Changing a minibinder against the sporulation protein YabP

A phenylalanine on a strand of YabP, a sporulation protein from Eubacteriales, offered its aromatic ring to a 90-residue helical minibinder. Every structure here was computed, and every verdict on binding came from a prediction about the interface, not a measurement.

Target: MSEKEERIHKVIMEDRKLLRITGVRKVSSFDTKEIVLDTVKGGLVIKGQDLGVQNLNLENSELEIEGQVDILSYLTGRSKESSGRGVWERVFK

Starting binder: PSEFLDRFSPEDREILRAILPEIRSIFEDYVRGRDERERRRIMRERYQDVVERSGSPAAASVLLQVLMKLRRLSDEEGEAFLDALERALQ

The two are predicted to dock like this:
Amino acid sequence: MSEKEERIHKVIMEDRKLLRITGVRKVSSFDTKEIVLDTVKGGLVIKGQDLGVQNLNLENSELEIEGQVDILSYLTGRSKESSGRGVWERVFK
Amino acid sequence: PSEFLDRFSPEDREILRAILPEIRSIFEDYVRGRDERERRRIMRERYQDVVERSGSPAAASVLLQVLMKLRRLSDEEGEAFLDALERALQ
């Protein structure tokens, strides 16, 4: 269990201004209005305004996003590559 | 930029010093982008390239935080920010 133990995926939001996310594998893309994450439970799109990254803690697979959070949406169809090129293109056009 | 640097451990500040020339290079490409779509693409692609070449999660973390900061600033503010950061980390 310990060798394959991945962080439980949690999303904790305070005041729509601070978002703490665990189980983050990588940041697939970033912008002040949209951040796309690869998590242990799939791709996660965060949309908002004036988004920033306050902390990325590699030991804990944690990410802290600041700004105004508007939407959290999980990407469907992790059928191919973990990031999924098709999904990636739709998100960014 | 002293408040921005306060977030970083001494080890992460050393990483920042090491990658700052690359950050400057990325910023110069970014400001020459013709529109927001191109600017987002430049940031994303340059970030991913550095992450892949370095293989360092710590470098990825530091890089992301700086690039997101630059995305929040105007071109003039970003230039001033990088100038101040370079001086502070000499």
């Amino acid at each position: 269990m310990s060798e394959k133990e991945e962080r439980i995926h949690k999303v904790i939001m305070e005041d729509r201004k601070l978002l703490r996310i665990t189980g983050v594998r990588k940041v697939s893309s970033f912008d002040t209005k949209e951040i796309v994450l690869d998590t242990v439970k799939g791709g996660l799109v965060i949309k908002g305004q004036d988004l920033g990254v306050q902390n990325l803690n590699l030991e804990n697979s944690e990410l802290e996003i600041e700004g105004q959070v508007d939407i959290l949406s999980y990407l469907t169809g992790r059928s191919k590559e973990s990031s999924g090129r098709g999904v990636w293109e739709r998100v960014f056009k | 930029p002293s408040e921005f640097l306060d977030r970083f451990s001494p080890e992460d500040r050393e990483i920042l010093r090491a990658i700052l020339p690359e950050i400057r290079s990325i910023f110069e490409d970014y400001v020459r982008g013709r529109d927001e779509r191109e600017r987002r693409r430049i940031m994303r692609e340059r970030y991913q390239d550095v992450v892949e070449r370095s293989g360092s999660p710590a470098a990825a973390s530091v890089l992301l935080q700086v690039l997101m900061k630059l995305r929040r600033l105007s071109d003039e503010e970003g230039e001033a920010f990088l100038d101040a950061l370079e001086r502070a980390l000499q």

Binder helices 3 and 4 surrounded that residue, the target's Phe30, and reached nearby acidic and hydrophobic side chains. Each mutant was compared with the parent, the best design up to then. Below, changed residues belong to the binder and their contact partners to the target.

Mutant 1 changed Ser61 to Thr and Arg71 to Phe, both in helix 4. Ser61 had hydrogen-bonded to the Leu56 backbone, and Arg71 had formed a salt bridge with Asp31. Predicted affinity decreased sharply, and no reliable complex emerged. Crowding by threonine's methyl group or a ring beside the aspartate could have been responsible.

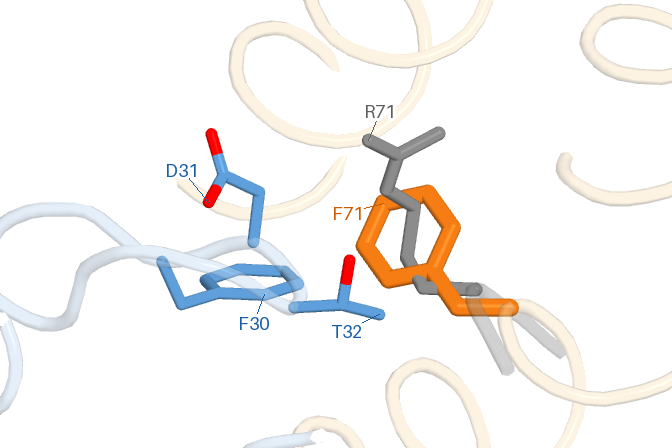
Arg71 to Phe near target Phe30, Asp31 and Thr32, with the old side chain gray, the new one orange and the target's residues blue. Each close-up shows one of several predicted models, with close polar atoms joined by dashes; a bond that most other predictions lack is treated as absent in the text.

Mutant 2 changed Glu36 to Arg and Gln48 to His in helix 3. Glu36 had no lasting contact, while Gln48 bonded to the Ser28 backbone. The modelled interaction got stronger, making this the parent. Arg36 paired with Asp31, and His48 bonded to the backbones of Val27 and Ser28. Binder Arg40 also gained a salt bridge to Asp31 as Arg71 lost its own. Either the charge reversal or the extra hydrogen bonding may have helped.

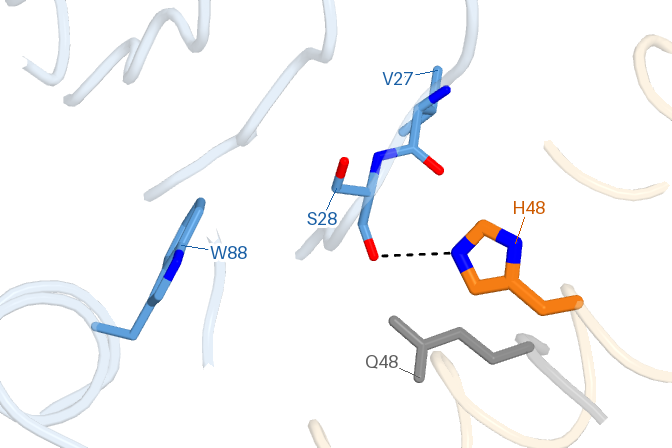
Gln48 to His beside target Val27 and Ser28.

Mutant 3 changed Arg40 to Val and Arg71 to Gly. Both arginines had lain against Asp31, with Arg40 also touching Phe92 and Arg71 touching Phe30. The calculation favored the pair, and both were kept. Val40 still met Asp31, while Gly71 only grazed Thr32. With Arg36 serving that aspartate, further arginines were perhaps redundant.

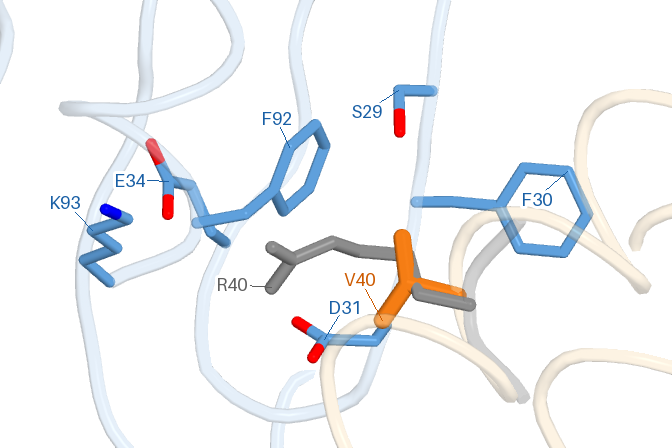
Arg40 to Val near target Asp31, Glu34 and Phe92.

Mutant 4 changed Arg37 to Ile, removing a helix 3 charge close to the similarly charged Lys93. It was inferior by the score. Ile37 found no regular partner, and binder Arg7 lost a hydrogen bond to the Val53 backbone. Relieving repulsion might have been expected to help, and the contacts gave no clear explanation.

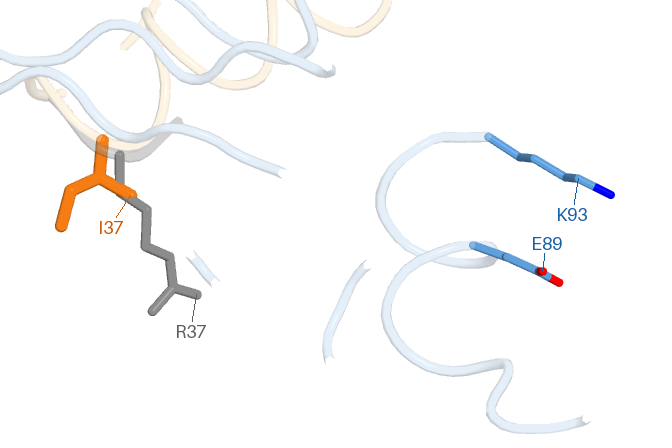
Arg37 to Ile near target Glu89 and Lys93.

Mutant 5 changed Ala60 to Ile and Leu67 to Pro in helix 4. Ala60 had brushed Leu56 and Leu58, and Leu67 had rested on Phe30. The combination was predicted to be severely damaging, leaving the binder without a dependable placement. Proline lacks the amide hydrogen a helix needs, making it the likelier culprit, though isoleucine's bulk may have contributed.

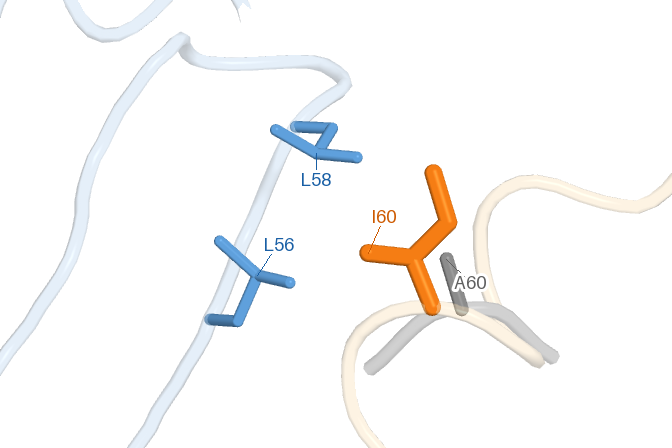
Ala60 to Ile, laid onto the parent's pose, beside target Leu56 and Leu58.

Mutant 6 changed Arg36 to Asn and Gln65 to Met. Arg36 had paired with Asp31, and Gln65, in helix 4, had touched Val53. The modelled interaction got much weaker. Met65 reached Leu56, but Asn36 held nothing, and binder His48 and Ser61 each lost a bond to the target backbone. A short, neutral residue probably could not replace the arginine.

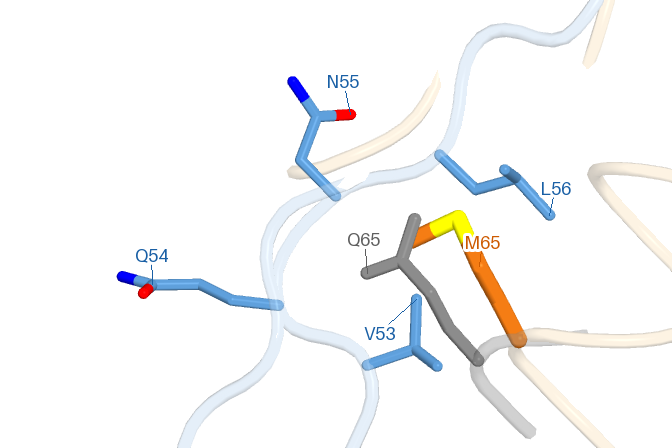
Gln65 to Met beside target Val53 and Leu56.

Mutant 7 changed Arg7 to His, Met68 to Ser and Arg72 to Tyr. Arg7, from helix 1, and Arg72, from helix 4, had shared Glu66, and Arg72 also bound Asp50. Met68 had nestled among Phe30, Ile35, Leu51 and Val53. The calculation strongly disfavored this mutant and could not place it with confidence. Losing hydrophobic filling and salt bridges together was plausibly too much.

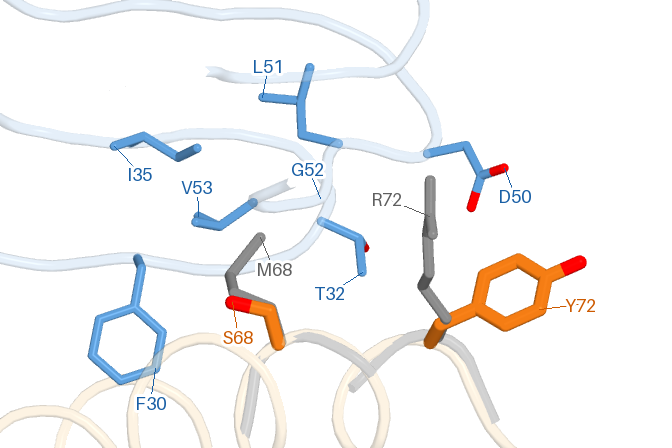
Met68 to Ser and Arg72 to Tyr, laid onto the parent's pose, near target Phe30, Ile35 and Asp50.

Mutant 8 changed only Arg36 to Trp, replacing the partner of Asp31. Predicted affinity decreased steeply, with no trustworthy arrangement of the two proteins. This single change suggested that the position needed positive charge, could not accommodate a bulky ring, or both.

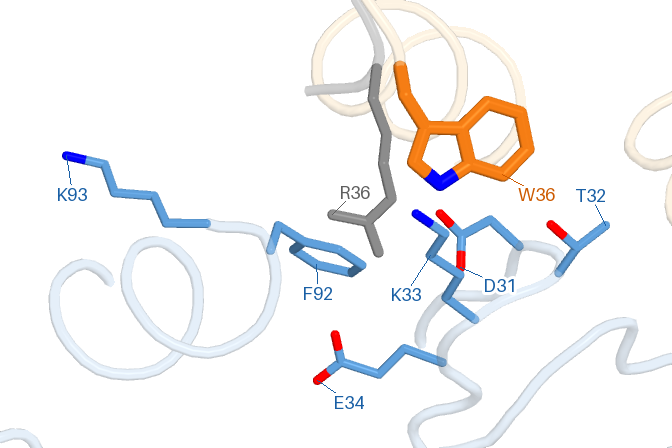
Arg36 to Trp, laid onto the parent's pose, near target Asp31 and Lys33.

Mutant 9 changed Arg36 to Ala, Val40 to Lys and Pro57 to Leu. The first two had contacted Asp31, and Pro57, in helix 4, had touched Glu59. By the score, the mutant was inferior. Lys40 paired with Asp31 and Glu34, and Leu57 met Leu58, but Ala36 lost contact. The new salt bridges apparently did not offset the other changes.

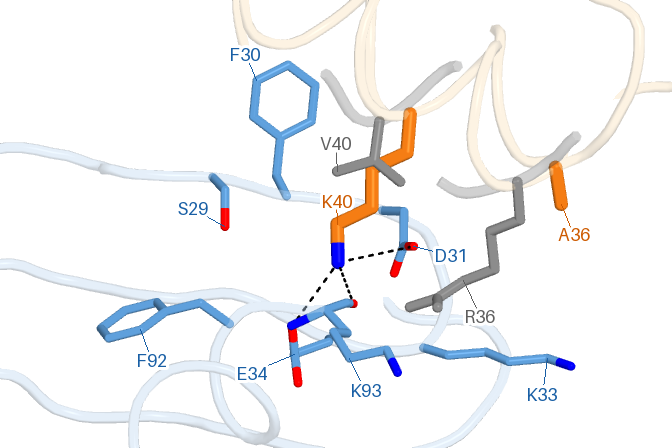
Val40 to Lys and Arg36 to Ala near target Asp31 and Glu34.

Mutant 10 changed His48 to Phe and Pro57 to Leu. His48 had bonded to the backbones of Val27 and Ser28, while Pro57 lay against Glu59. This was predicted to be highly damaging, and the binding geometry became uncertain. Phenylalanine's ring cannot make histidine's hydrogen bonds, a likely cost, although Leu57 was not cleared.

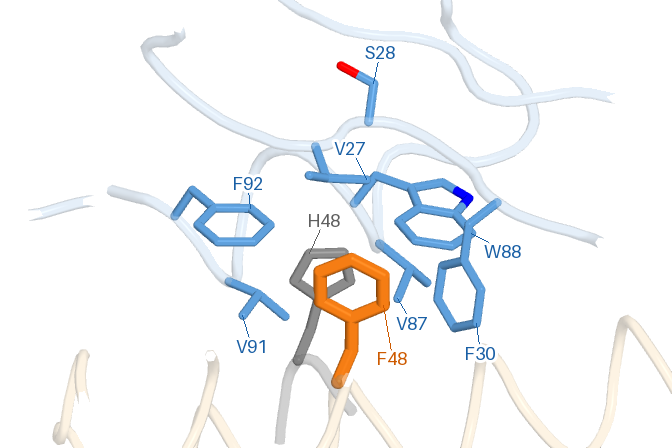
His48 to Phe near target Val27, Ser28 and Trp88.

Mutant 11 changed Arg37 to Gln and Ala60 to Arg. Arg37 had sat near Lys93, and Ala60 had skimmed Leu56 and Leu58. The calculation heavily disfavored the pair and settled on no credible complex. A long, charged side chain may have fitted poorly beside the leucines.

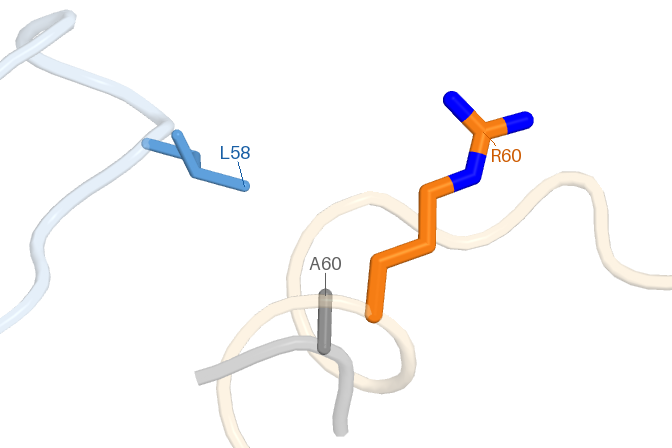
Ala60 to Arg beside target Leu58.

Mutant 12 changed Arg37 to Glu, Gly71 to Lys and Arg72 to Tyr. Arg37 had neighbored Lys93, Gly71 had grazed Thr32, and Arg72 had held Asp50 and Glu66. The modelled interaction got weaker. Glu37 found no steady partner, Lys71 paired with Asp31, and Tyr72 merely leaned on Asp50. Another bridge to Asp31 seemingly could not replace the polar contacts of Arg72.

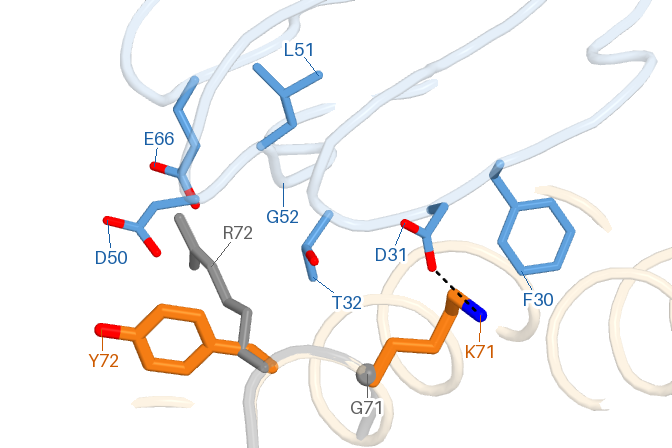
Arg72 to Tyr and Gly71 to Lys near target Asp31, Asp50 and Glu66.

Mutant 13 changed Val40, which had rested on Asp31, to Lys. Predicted affinity increased, and this became the parent. Lys40 lay against Phe30 and Asp31 and formed a salt bridge with Glu34, probably the benefit, since the earlier arginine had paired only with Asp31. The setback in mutant 9 thus pointed to Ala36 or Leu57.

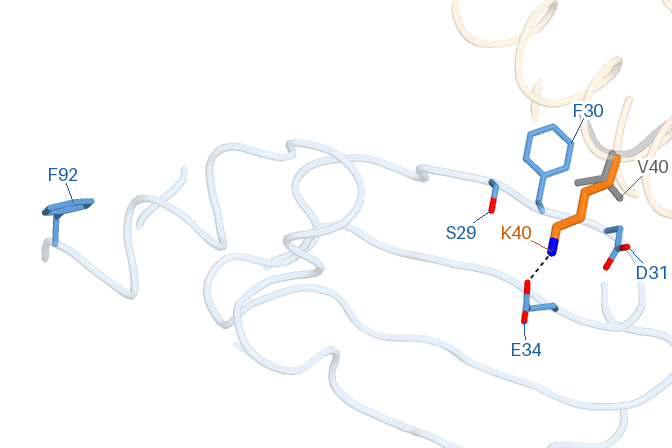
Val40 to Lys near target Phe30, Asp31 and Glu34.

Mutant 14 changed Arg36 to Ala and Arg44 to Ala in helix 3. Arg36 had contacted Asp31 and Lys33, and Arg44 had touched Ser29. The pair was predicted to be damaging. Ala44 still met Ser29, and binder Lys40 picked up a salt bridge to Asp31, but Ala36 was disengaged. Again, lysine seemed unable to stand in for Arg36.

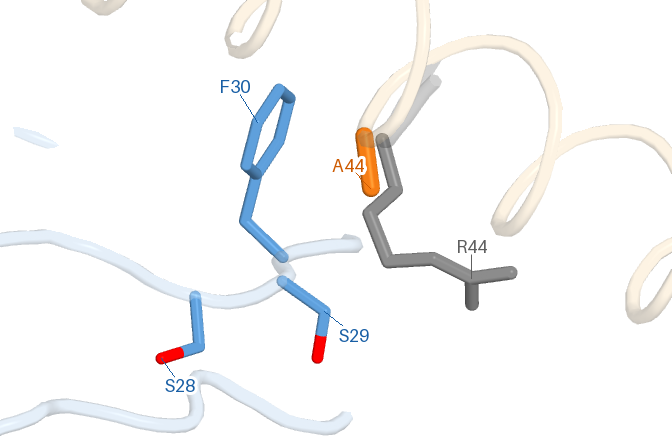
Arg44 to Ala beside target Ser28, Ser29 and Phe30.

Mutant 15 changed Arg44 to Asn, Leu64 to Val and Gln65 to Met. Arg44 had touched Ser29, Leu64 had covered Val27, Phe30, Val53 and Leu56, and Gln65 had only brushed the strand from Val53 to Leu56. It proved superior by the score, and all three were carried forward. Asn44 bonded to the Phe30 backbone, Val64 retained Val27 and Leu56, and Met65 settled against Asn55 and Leu56. Binder Tyr47 gained a bond to the Val27 backbone as His48 lost one, and Ser61 switched its bond from Leu56 to Leu58. The helices may have seated better, but no single change could be credited.

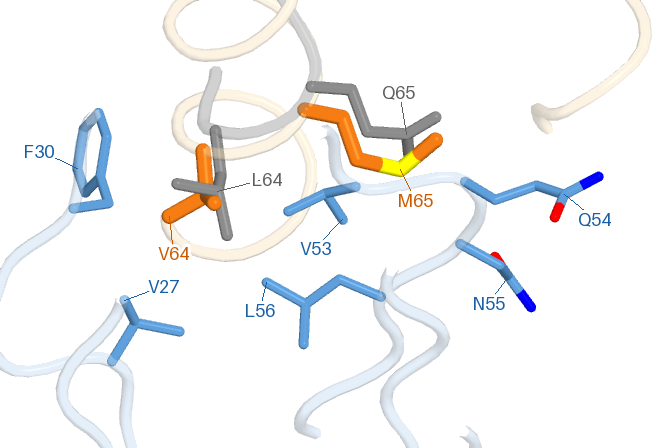
Leu64 to Val and Gln65 to Met near target Val27, Phe30 and Leu56.

Mutant 16 changed Lys40 to Phe, Tyr47 to Asp and Leu67 to Pro. Lys40 had paired with Asp31 and Glu34, while Tyr47 and Leu67 had flanked Phe30. The modelled interaction got far weaker, and no convincing complex formed. Lost charge pairing, lost cover for the ring and a disrupted helix were all plausible causes.

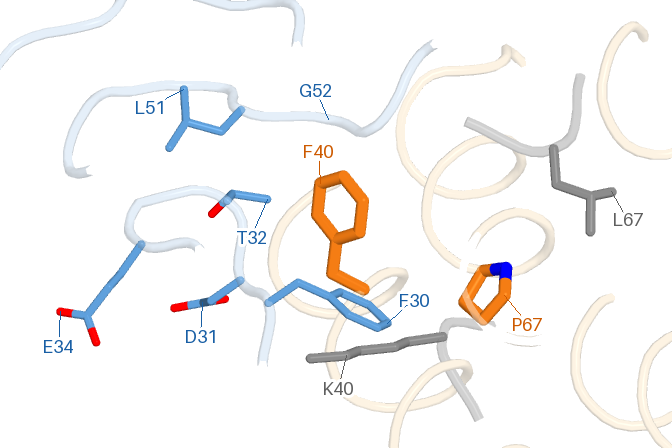
Lys40 to Phe and Leu67 to Pro near target Phe30, Asp31 and Glu34.

Mutant 17 changed Asn44 to Ser, Ala60 to Tyr and Arg72 to Lys. Asn44 had bonded to the Phe30 backbone, Ala60 had grazed Leu56 and Leu58, and Arg72 had bridged Asp50 and Glu66. Predicted affinity decreased greatly. Ser44 lost contact, and Lys72 kept a bond to the Asp50 backbone but neither salt bridge. Tyr60 reached Lys26, Val27 and Leu58, perhaps displacing binder Pro57 and Ser61 from Leu58.

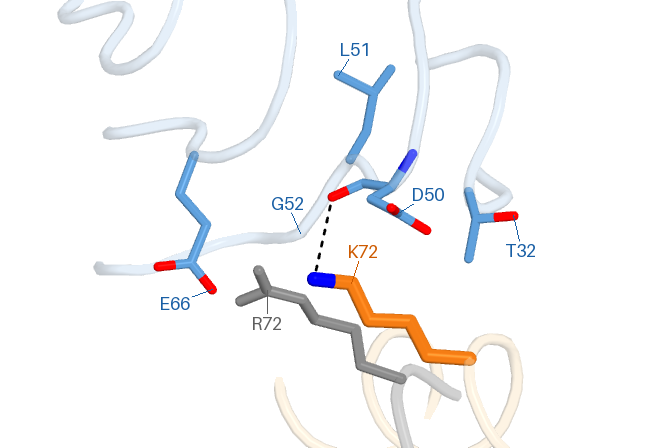
Arg72 to Lys near target Asp50 and Glu66.

Mutant 18 changed Arg36 to Thr, Met43 to Tyr and Met65 to Leu. Arg36 had paired with Asp31, Met43 had lain on Phe30, and Met65 on Asn55 and Leu56. It was far inferior by the score. Leu65 kept those contacts and added Val53, but Thr36 had no stable partner and Tyr43 scarcely reached Phe30. The two helix 3 changes were therefore the likelier causes.

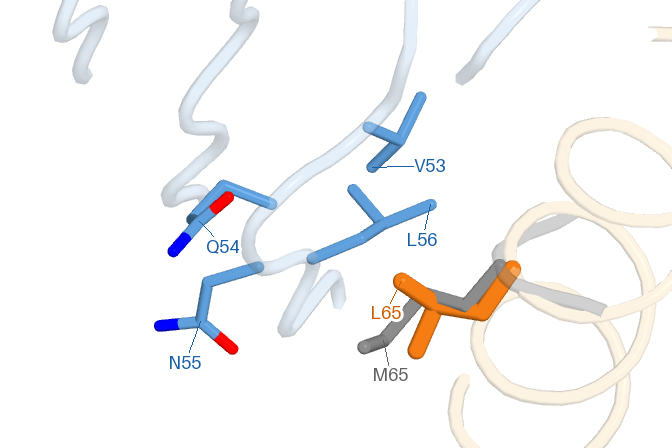
Met65 to Leu beside target Val53, Asn55 and Leu56.

The best design overall was mutant 15, far superior to the start by the score and with a confidently predicted interface. It carried Arg36, Lys40, Asn44, His48, Val64, Met65 and Gly71.

Final binder: PSEFLDRFSPEDREILRAILPEIRSIFEDYVRGRDRRERKRIMNERYHDVVERSGSPAAASVLVMVLMKLGRLSDEEGEAFLDALERALQ

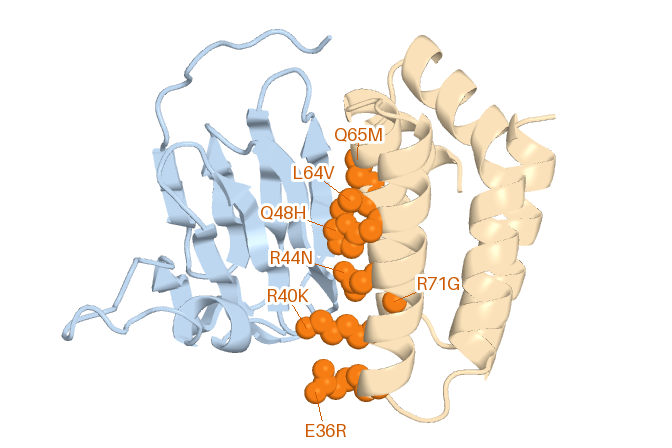
The final complex, with the target pale blue, the binder pale orange and side chains that differ from the start as orange spheres.

The predictions favored a hydrophobic center, with binder Met43, Tyr47, Leu67 and Met68 around target Phe30, and Val64 and Met65 against target Leu56. Around it, they favored positive side chains matched to the target's acids: Arg36 for Asp31, Lys40 for Glu34, and Arg72 for Asp50 and Glu66. Polar binder residues at 44, 48 and 61, along with the Tyr47 side chain's position near Val27, suited the exposed target backbone, while position 71 needed no side chain. The calculations disfavored every mutant that replaced Arg36, Arg37 or Arg72, enlarged Ala60, or put proline at 67. Most of those changes came in combination, so the clearest individual warnings concerned tryptophan at 36 and isoleucine at 37.